Single substitutions in a nanobody modelled against a SARP family transcriptional regulator

The binder, a 117-residue nanobody (VHH), covers a mostly helical surface of its target, a SARP family transcriptional regulator from Actinomycetes. This surface mixes leucines with histidines, arginines and a glutamate, so it offers both greasy patches and positive charge. The target sequence shown may be one domain of the full protein.

Target sequence: MVSAPPLLRLLGQFRLELGTETVELCRNGQRLLAFMGLRGRVSRTVLAGTLWPEVTEDRARGSLRTTLWKLPRDDPPLIGCCGDTLLVAPALRVDVHALTRTALGVVRGEDSPHQALPPLDLLTGEDLLPGWDEDWVLLEREHLRQLRLHALDALAEALVRQGRPALAMEAAWASVRAEPLRESAHRAVVSAHLAEDNVAEAVRHYEAFRRLLREELGVEPSPRFARMLPERP

Starting nanobody sequence: QVQLVESGGGLVQAGGSLRLSCAASGIIVELYAMAWYRQDPGKQRALVARIPFGNPTEYDDSVKGRFTISRDNAKNTVHLQMNSLKPEDTAVYYCNAEIEFLNEEYWGQGTQVTVSS

Co-folded model of the target and the binder:
């Protein structure tokens, strides 16, 4: 039996799992490993400056060395060095990488006759490192949010094509709840209604969105959206 | 199927300007780190400018202040505005899309930029 690879969980609270054991790290160790997991590789200078921006370069480099030394002593180590560059070990599994790979597959329409679409929970699950407020975390959280929104819209379209409009509706509403002014999310709701011949519900949803958009932004839905609906008296 | 199609290259006199465009299909540029690279004959491709999601834009020192990379998410397109062009800017320019931690990378076919003295 192959031992479980190291697992870094960044969706939700930070966790590092080595085999069957959850490993406790100090705050700086968590920050270092999370940053490295999100970037894959980075120079020591950039990393030290990003994690310790309020101190001198010499102090930041010292903090980096201490933090690296305190990481678990794995073989191979979780963070490798190549000159001035630090690298995440290839064996380290990161939940964000799996989410990103899966979501991009859905966005690109990578259908397989036997490939199951991802569960809705993956695309609507916990945010990246909730409660962390450093700028680099906030930027990555927004990137993942955009990824999930695009994936939810694409998932809804795929489920309609597969003749599963009830599940398509769940994906579409998840997108609407995450971003109520996003037209593509509302188009997905309407498309799911139309796939079940629920024309009245489709028209009512469109009109509700049109009113919301006018109220909040003073604009109209795109002509593309209007054309999805039958002509109205 | 992912395609990156460059346009906007050509011949221009020194001091002139060009605007390179990269139209993407099969990916959403908003979700990728987008970049322009240049290749001189017999050399490896070198980074000119990069626009990652959420991170500051990056520029090679030789082009800072003269070139600007930008992204148009609505048109799924990335641009490189090239001002104050010099003969040494002559090269084939390539569009690149990348997610490094997935080892996922795509390249365009390239567009020739020629700057006459």
């Amino acid at each position: 039996m192959v031992s479980a690879p190291p697992l870094l969980r960044l969706l939700g609270q930070f966790r590092l799992e080595l085999g069957t054991e959850t490993v406790e790290l100090c705050r700086n160790g968590q920050r270092l490993l999370a940053f490295m997991g999100l970037r894959g590789r980075v120079s020591r200078t950039v990393l030290a400056g990003t994690l310790w921006p309020e101190v001198t370069e010499d102090r930041a480099r010292g903090s980096l060395r201490t933090t690296l030394w305190k990481l678990p002593r794995d073989d191979p180590p979780l963070i490798g060095c190549c000159g001035d560059t630090l690298l995440v070990a290839p064996a380290l599994r990161v939940d964000v990488h799996a989410l990103t790979r899966t979501a991009l597959g859905v966005v690109r329409g990578e259908d397989s006759p036997h490939q199951a679409l991802p569960p809705l929970d993956l695309l609507t699950g916990e945010d990246l490192l909730p409660g962390w407020d450093e700028d680099w975390v906030l930027l990555e959280r927004e990137h993942l949010r955009q990824l999930r929104l695009h994936a939810l819209d694409a998932l809804a379209e795929a489920l309609v094509r597969q003749g599963r409009p009830a599940l398509a509706m769940e994906a579409a509403w998840a997108s609407v709840r995450a971003e109520p002014l996003r037209e593509s999310a509302h188009r997905a709701v309407v498309s799911a209604h139309l796939a079940e011949d629920n024309v009245a519900e489709a028209v009512r949803h469109y009109e509700a969105f049109r009113r919301l958009l006018r109220e909040e932004l003073g604009v109209e839905p795109s002509p593309r959206f209007a054309r999805m609906l039958p002509e109205r008296p | 199927q992912v395609q990156l199609v460059e346009s906007g290259g050509g011949l221009v006199q020194a001091g002139g300007s060009l605007r390179l465009s990269c139209a993407a299909s099969g990916i959403i540029v908003e979700l990728y780190a987008m970049a322009w690279y240049r290749q001189d004959p017999g050399k490896q491709r070198a980074l000119v400018a990069r626009i990652p999601f959420g991170n500051p834009t990056e520029y090679d020192d030789s082009v800072k202040g003269r070139f600007t990379i930008s992204r148009d998410n609505a048109k799924n397109t990335v641009h490189l505005q090239m001002n104050s062009l010099k003969p040494e800017d002559t090269a084939v320019y390539y569009c690149n899309a990348e997610i490094e931690f997935l080892n996922e990378e795509y390249w365009g076919q390239g567009t020739q930029v020629t700057v006459s003295s």

Residues are numbered sequentially along each chain as shown, not by an antibody scheme. Every structure and every ranking here is a computed estimate of interface quality; no experiment stands behind them.

In the starting model, all three CDRs of the binder take part. From CDR1, Ile28 contacts the target's Val107 and His150, Glu30 hydrogen-bonds to His150, and Leu31 sits among Leu104, Gln146, Leu147 and His150 while its backbone hydrogen-bonds to His143. Tyr32 rests on Leu104 and hydrogen-bonds to Arg108. From CDR2, Phe53 lies against Glu142, His143 and Gln146. From CDR3, Ile99 meets Leu104, Glu100 forms a salt bridge with Arg41, Phe101 contacts His97 and Thr100, Leu102 contacts His97, Thr100 and Arg101, and Glu104 forms a salt bridge with Arg108. Each candidate below is compared with the template, the best design so far, which at first is this starting nanobody.

The first candidate carries Asn55Gly in CDR2. The binder's Asn55 sits at the edge of the interface, with only marginal contact to the target's Arg39. By the score, the candidate is superior to the starting design, and it becomes the new template. Gly55 itself has only a marginal contact, now with Leu139, but the neighboring Phe53 gains contact with that same leucine. A plausible reason is that the smaller, more flexible glycine lets the loop settle closer to the target.

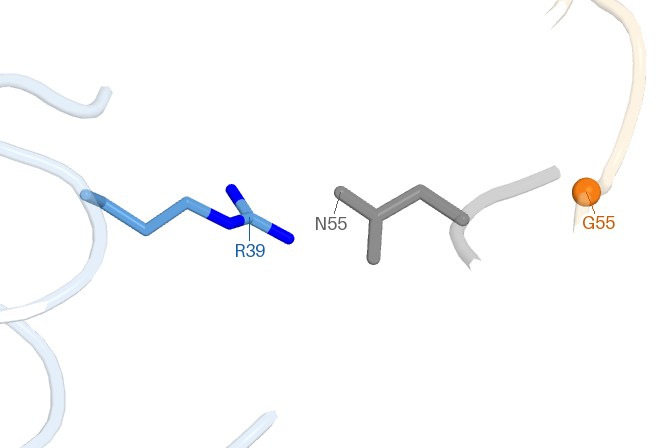
Close-up of Asn55Gly, with the old side chain in gray, the new one in orange and the target's Arg39 in blue. Dashes in these pictures mark polar contacts in a single prediction; the text goes by what most predictions agree on, which may be fewer bonds.

The next candidate has Phe53Trp, also in CDR2. In the template, the binder's Phe53 touches the target's Leu139, Glu142, His143 and Gln146. Predicted binding is far weaker, and the template is unchanged. Trp53 keeps only His143. Elsewhere, Leu31 loses its backbone hydrogen bond to His143 and its contact with Gln146, and Leu102 loses Thr100. The larger tryptophan probably does not fit the space that phenylalanine fills.

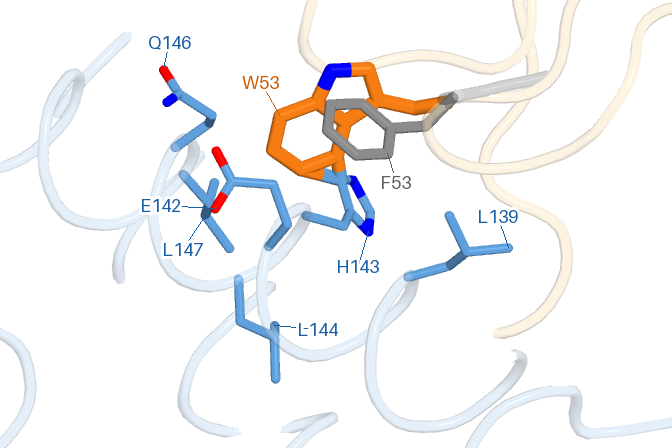
Close-up of Phe53Trp, with the target's Leu139, Glu142, His143, Leu144, Gln146 and Leu147.

Ile99Val follows, in CDR3. The binder's Ile99 makes a slight contact with the target's Leu104. The candidate is predicted to bind far worse, so the template stands. The model finds no reliable placement for this variant, and no new contacts can be read from it. Valine is slightly smaller than isoleucine, but so modest a change in a marginal contact does not explain so large a drop.

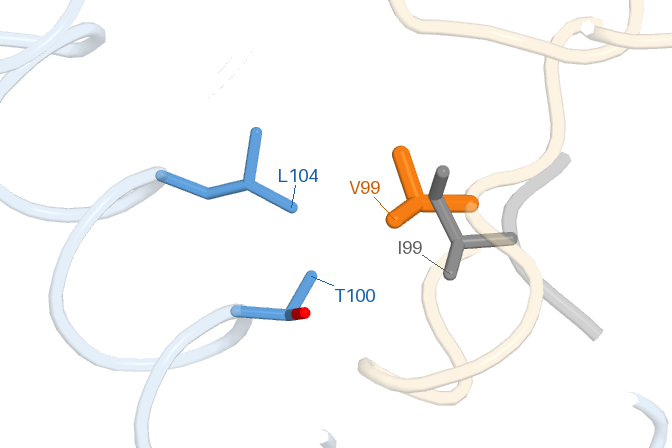
Close-up of Ile99Val, the variant laid onto the earlier design's pose, with the target's Thr100 and Leu104.

A further CDR3 candidate carries Leu102Ile. In the template, the binder's Leu102 lies against the target's His97, Thr100 and Arg101. The modelled interaction gets stronger, and the template now carries both Asn55Gly and Leu102Ile. Ile102 keeps His97 and Arg101 but gives up Thr100, so the contact list does not account for the gain. The two side chains are equally greasy and differ only in where they branch, which suggests that shape matters here.

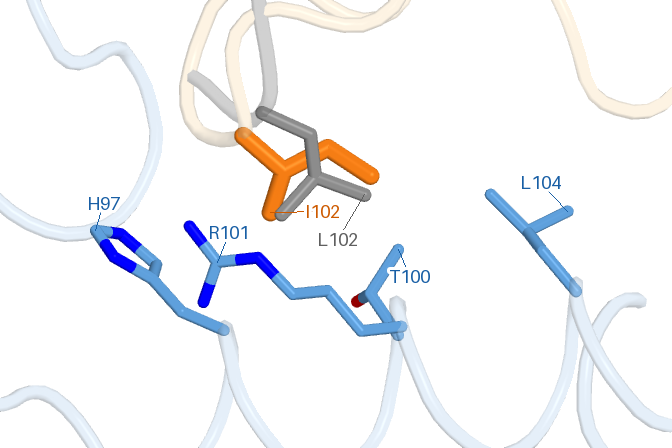
Close-up of Leu102Ile, with the target's His97, Thr100, Arg101 and Leu104.

The same position is changed again, this time by Ile102Tyr. The binder's Ile102 starts from its contacts with the target's His97 and Arg101. The result is far inferior by the score, and Ile102 is kept. No trustworthy pose emerges, so the new side chain's contacts remain unknown. Tyrosine is much bulkier than isoleucine and carries a polar hydroxyl, and either feature may be poorly tolerated at this spot.

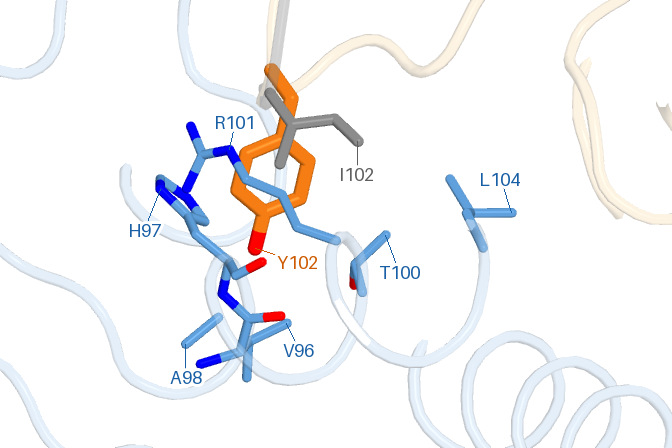
Close-up of Ile102Tyr, the variant laid onto the earlier design's pose, with the target's Val96, His97, Ala98, Thr100, Arg101 and Leu104.

Phe53Trp is then tried once more, now alongside Ile102 rather than Leu102. The binder's Phe53 again begins with the target's Leu139, Glu142, His143 and Gln146. The modelled interaction becomes far weaker, and the template does not change. Trp53 holds on to Glu142 and His143 but loses Leu139 and Gln146. With a different residue at position 102 the outcome is the same, which again suggests that tryptophan is too large here.

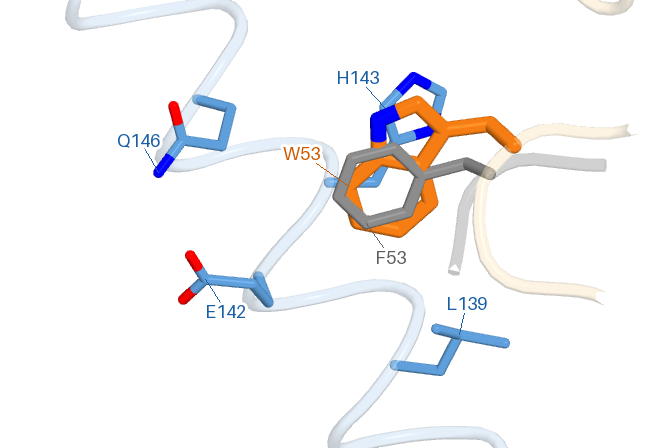
Close-up of Phe53Trp in the template with Ile102, with the target's Leu139, Glu142, His143 and Gln146.

Phe53Pro replaces the same aromatic ring with a small, rigid side chain. The contacts at stake are those of the binder's Phe53 with the target's Leu139, Glu142, His143 and Gln146. This candidate is predicted to bind far worse, leaving the template as it was. Pro53 reaches only His143, while Leu31 exchanges its contact with Gln146 for one with Leu104. Proline is probably too small to cover the surface that phenylalanine covers.

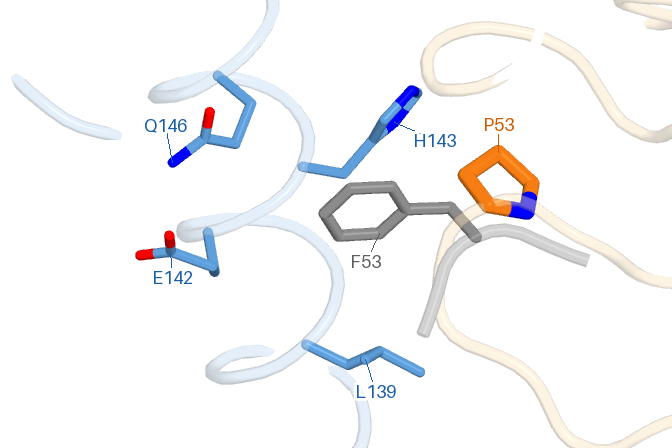
Close-up of Phe53Pro, with the target's Leu139, Glu142, His143 and Gln146.

Gly54Met puts a long side chain on the neighboring CDR2 residue. The binder's Gly54 has only a marginal contact with the target's Leu139. Predicted binding is much weaker, and Gly54 stays in the template. Met54 does make a fuller contact with Leu139, and Phe101 gains a backbone hydrogen bond to His97. Against this, Phe101 loses its side-chain contact with His97, and Glu100 loses both its contact and its salt bridge with Arg41. The added bulk may disturb the way the rest of the binder sits.

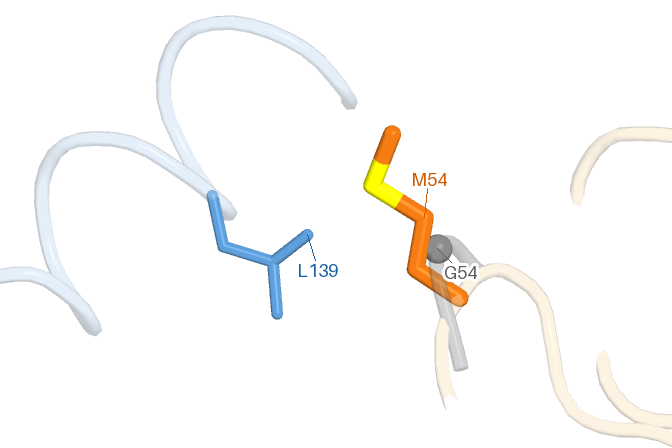
Close-up of Gly54Met, with the target's Leu139.

In CDR1, the next candidate has Leu31Phe. The binder's Leu31 contacts the target's Gln146, Leu147 and His150, and its backbone hydrogen-bonds to His143. By the score, the candidate is far inferior to the template, which is retained. Phe31 keeps the three side-chain contacts but loses the backbone hydrogen bond, and the whole pose shifts. Glu30 no longer bonds to His150, and Phe53 loses Glu142 and Gln146. A likely cause is the larger aromatic ring, which may push the binder out of place.

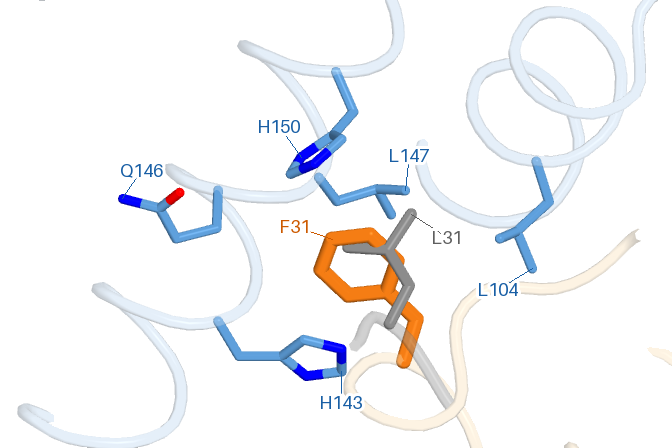
Close-up of Leu31Phe, with the target's Leu104, His143, Gln146, Leu147 and His150.

Phe53Tyr keeps the aromatic ring in CDR2 and adds a hydroxyl. The binder's Phe53 contacts the target's Leu139, Glu142, His143 and Gln146. The modelled interaction weakens, though less severely than with tryptophan or proline, and Phe53 remains. Tyr53 retains Glu142 and His143 but loses Leu139 and Gln146. The added polar group is probably unwelcome next to a greasy residue such as Leu139.

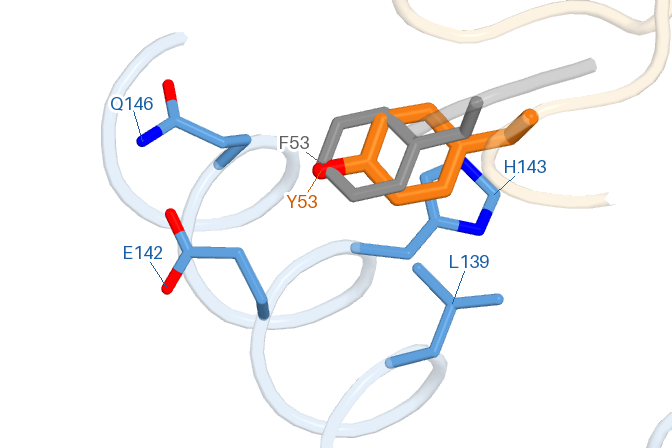
Close-up of Phe53Tyr, with the target's Leu139, Glu142, His143 and Gln146.

Leu31Ile makes a gentler change at the CDR1 position. The binder's Leu31 again starts with the target's Gln146, Leu147 and His150, plus the backbone hydrogen bond to His143. The score is essentially level with the template's, and the substitution is not carried forward. Ile31 reproduces every one of these contacts, as might be expected of a side chain of the same size and greasiness.

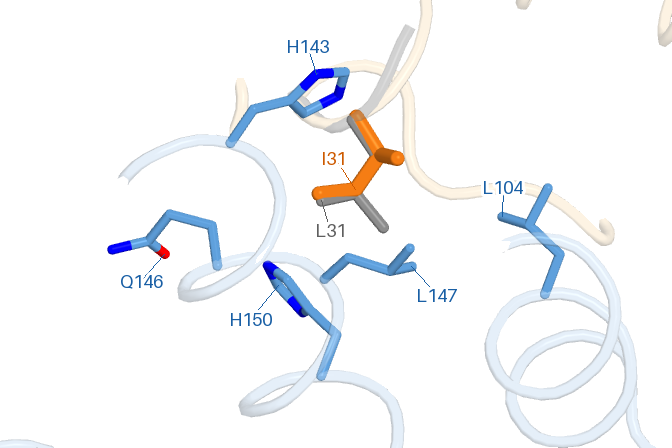
Close-up of Leu31Ile, with the target's Leu104, His143, Gln146, Leu147 and His150.

Glu100Tyr removes a negative charge from CDR3. The binder's Glu100 contacts the target's Arg41 and forms a salt bridge with it. Predicted binding is about the same, and the template keeps Glu100. Tyr100 lies against Gly40 and Arg41, and the binder's Glu98 now forms a salt bridge with Arg41, while Ile99 loses Leu104. The replacement charge pair may be what offsets the loss of Glu100.

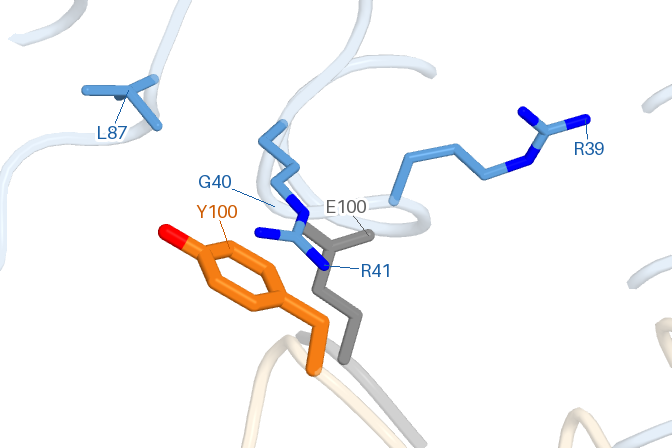
Close-up of Glu100Tyr, with the target's Arg39, Gly40, Arg41 and Leu87.

Glu104Tyr removes another acid from CDR3. The binder's Glu104 forms a salt bridge with the target's Arg108. The candidate is predicted to bind far worse, and the template holds. Its placement is too uncertain for any new contacts to be described. Tyrosine has no negative charge to pair with the arginine, which probably contributes to the fall.

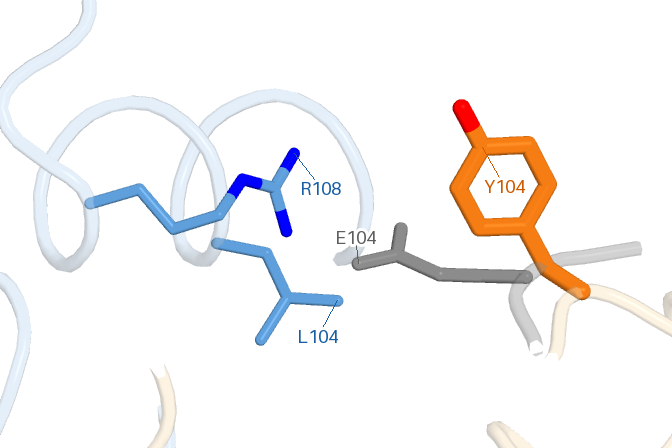
Close-up of Glu104Tyr, the variant laid onto the earlier design's pose, with the target's Leu104 and Arg108.

Tyr32Asn changes the CDR1 residue that faces the same arginine. The binder's Tyr32 rests on the target's Leu104 and hydrogen-bonds to Arg108. The modelled interaction is far weaker, so Tyr32 stays. Here too, the model gives no dependable pose from which to read contacts. Asparagine is smaller and lacks an aromatic ring, so it is unlikely to cover Leu104 as tyrosine does.

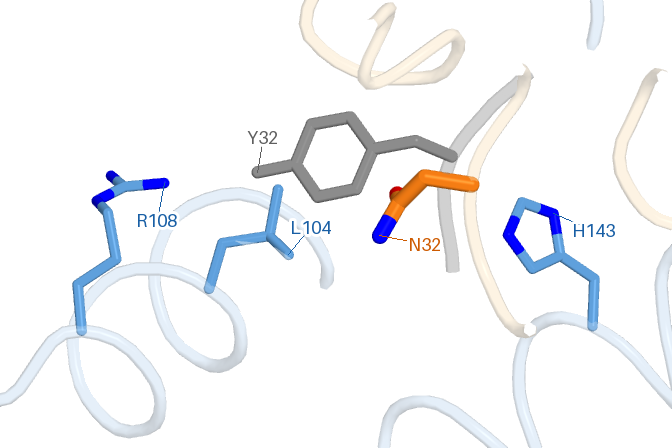
Close-up of Tyr32Asn, the variant laid onto the earlier design's pose, with the target's Leu104, Arg108 and His143.

The best design overall is therefore the starting nanobody with two substitutions, Asn55Gly and Leu102Ile. It is predicted to bind far better than the starting design, although confidence in its modelled interface is only moderate.

Best design sequence: QVQLVESGGGLVQAGGSLRLSCAASGIIVELYAMAWYRQDPGKQRALVARIPFGGPTEYDDSVKGRFTISRDNAKNTVHLQMNSLKPEDTAVYYCNAEIEFINEEYWGQGTQVTVSS

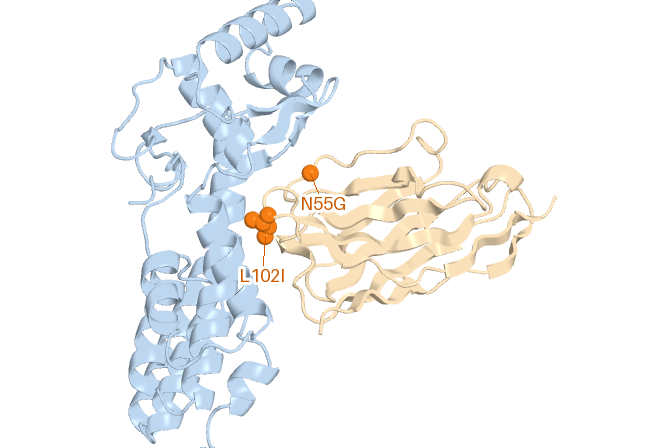
The whole complex of the best design, with the target in pale blue, the binder in pale orange and the side chains that differ from the start shown as orange spheres.

For this target, the predictions favor a binder that matches greasy side chains to the helical surface and places acids opposite its arginines. Position 53 carries much of the CDR2 contact and favors phenylalanine: tyrosine is predicted to be worse, and tryptophan and proline far worse. Beside it, glycine is favored at 55 over asparagine and at 54 over methionine, so long side chains next to Phe53 look risky. Position 31 accepts leucine or isoleucine equally well, but not the larger phenylalanine.

In CDR3, position 102 favors isoleucine over leucine and strongly disfavors tyrosine. Isoleucine is also preferred to valine at 99, for reasons the contacts leave unclear. Glu104 looks important opposite Arg108, though tyrosine is the only replacement tried. Position 100 is more forgiving, perhaps because Glu98 can take over the pairing with Arg41. Tyr32, which reaches both Leu104 and Arg108, is best not exchanged for a small polar residue such as asparagine. Ile28, Glu30 and Phe101 also make contacts in the model, but no substitution tests them, so their importance remains open.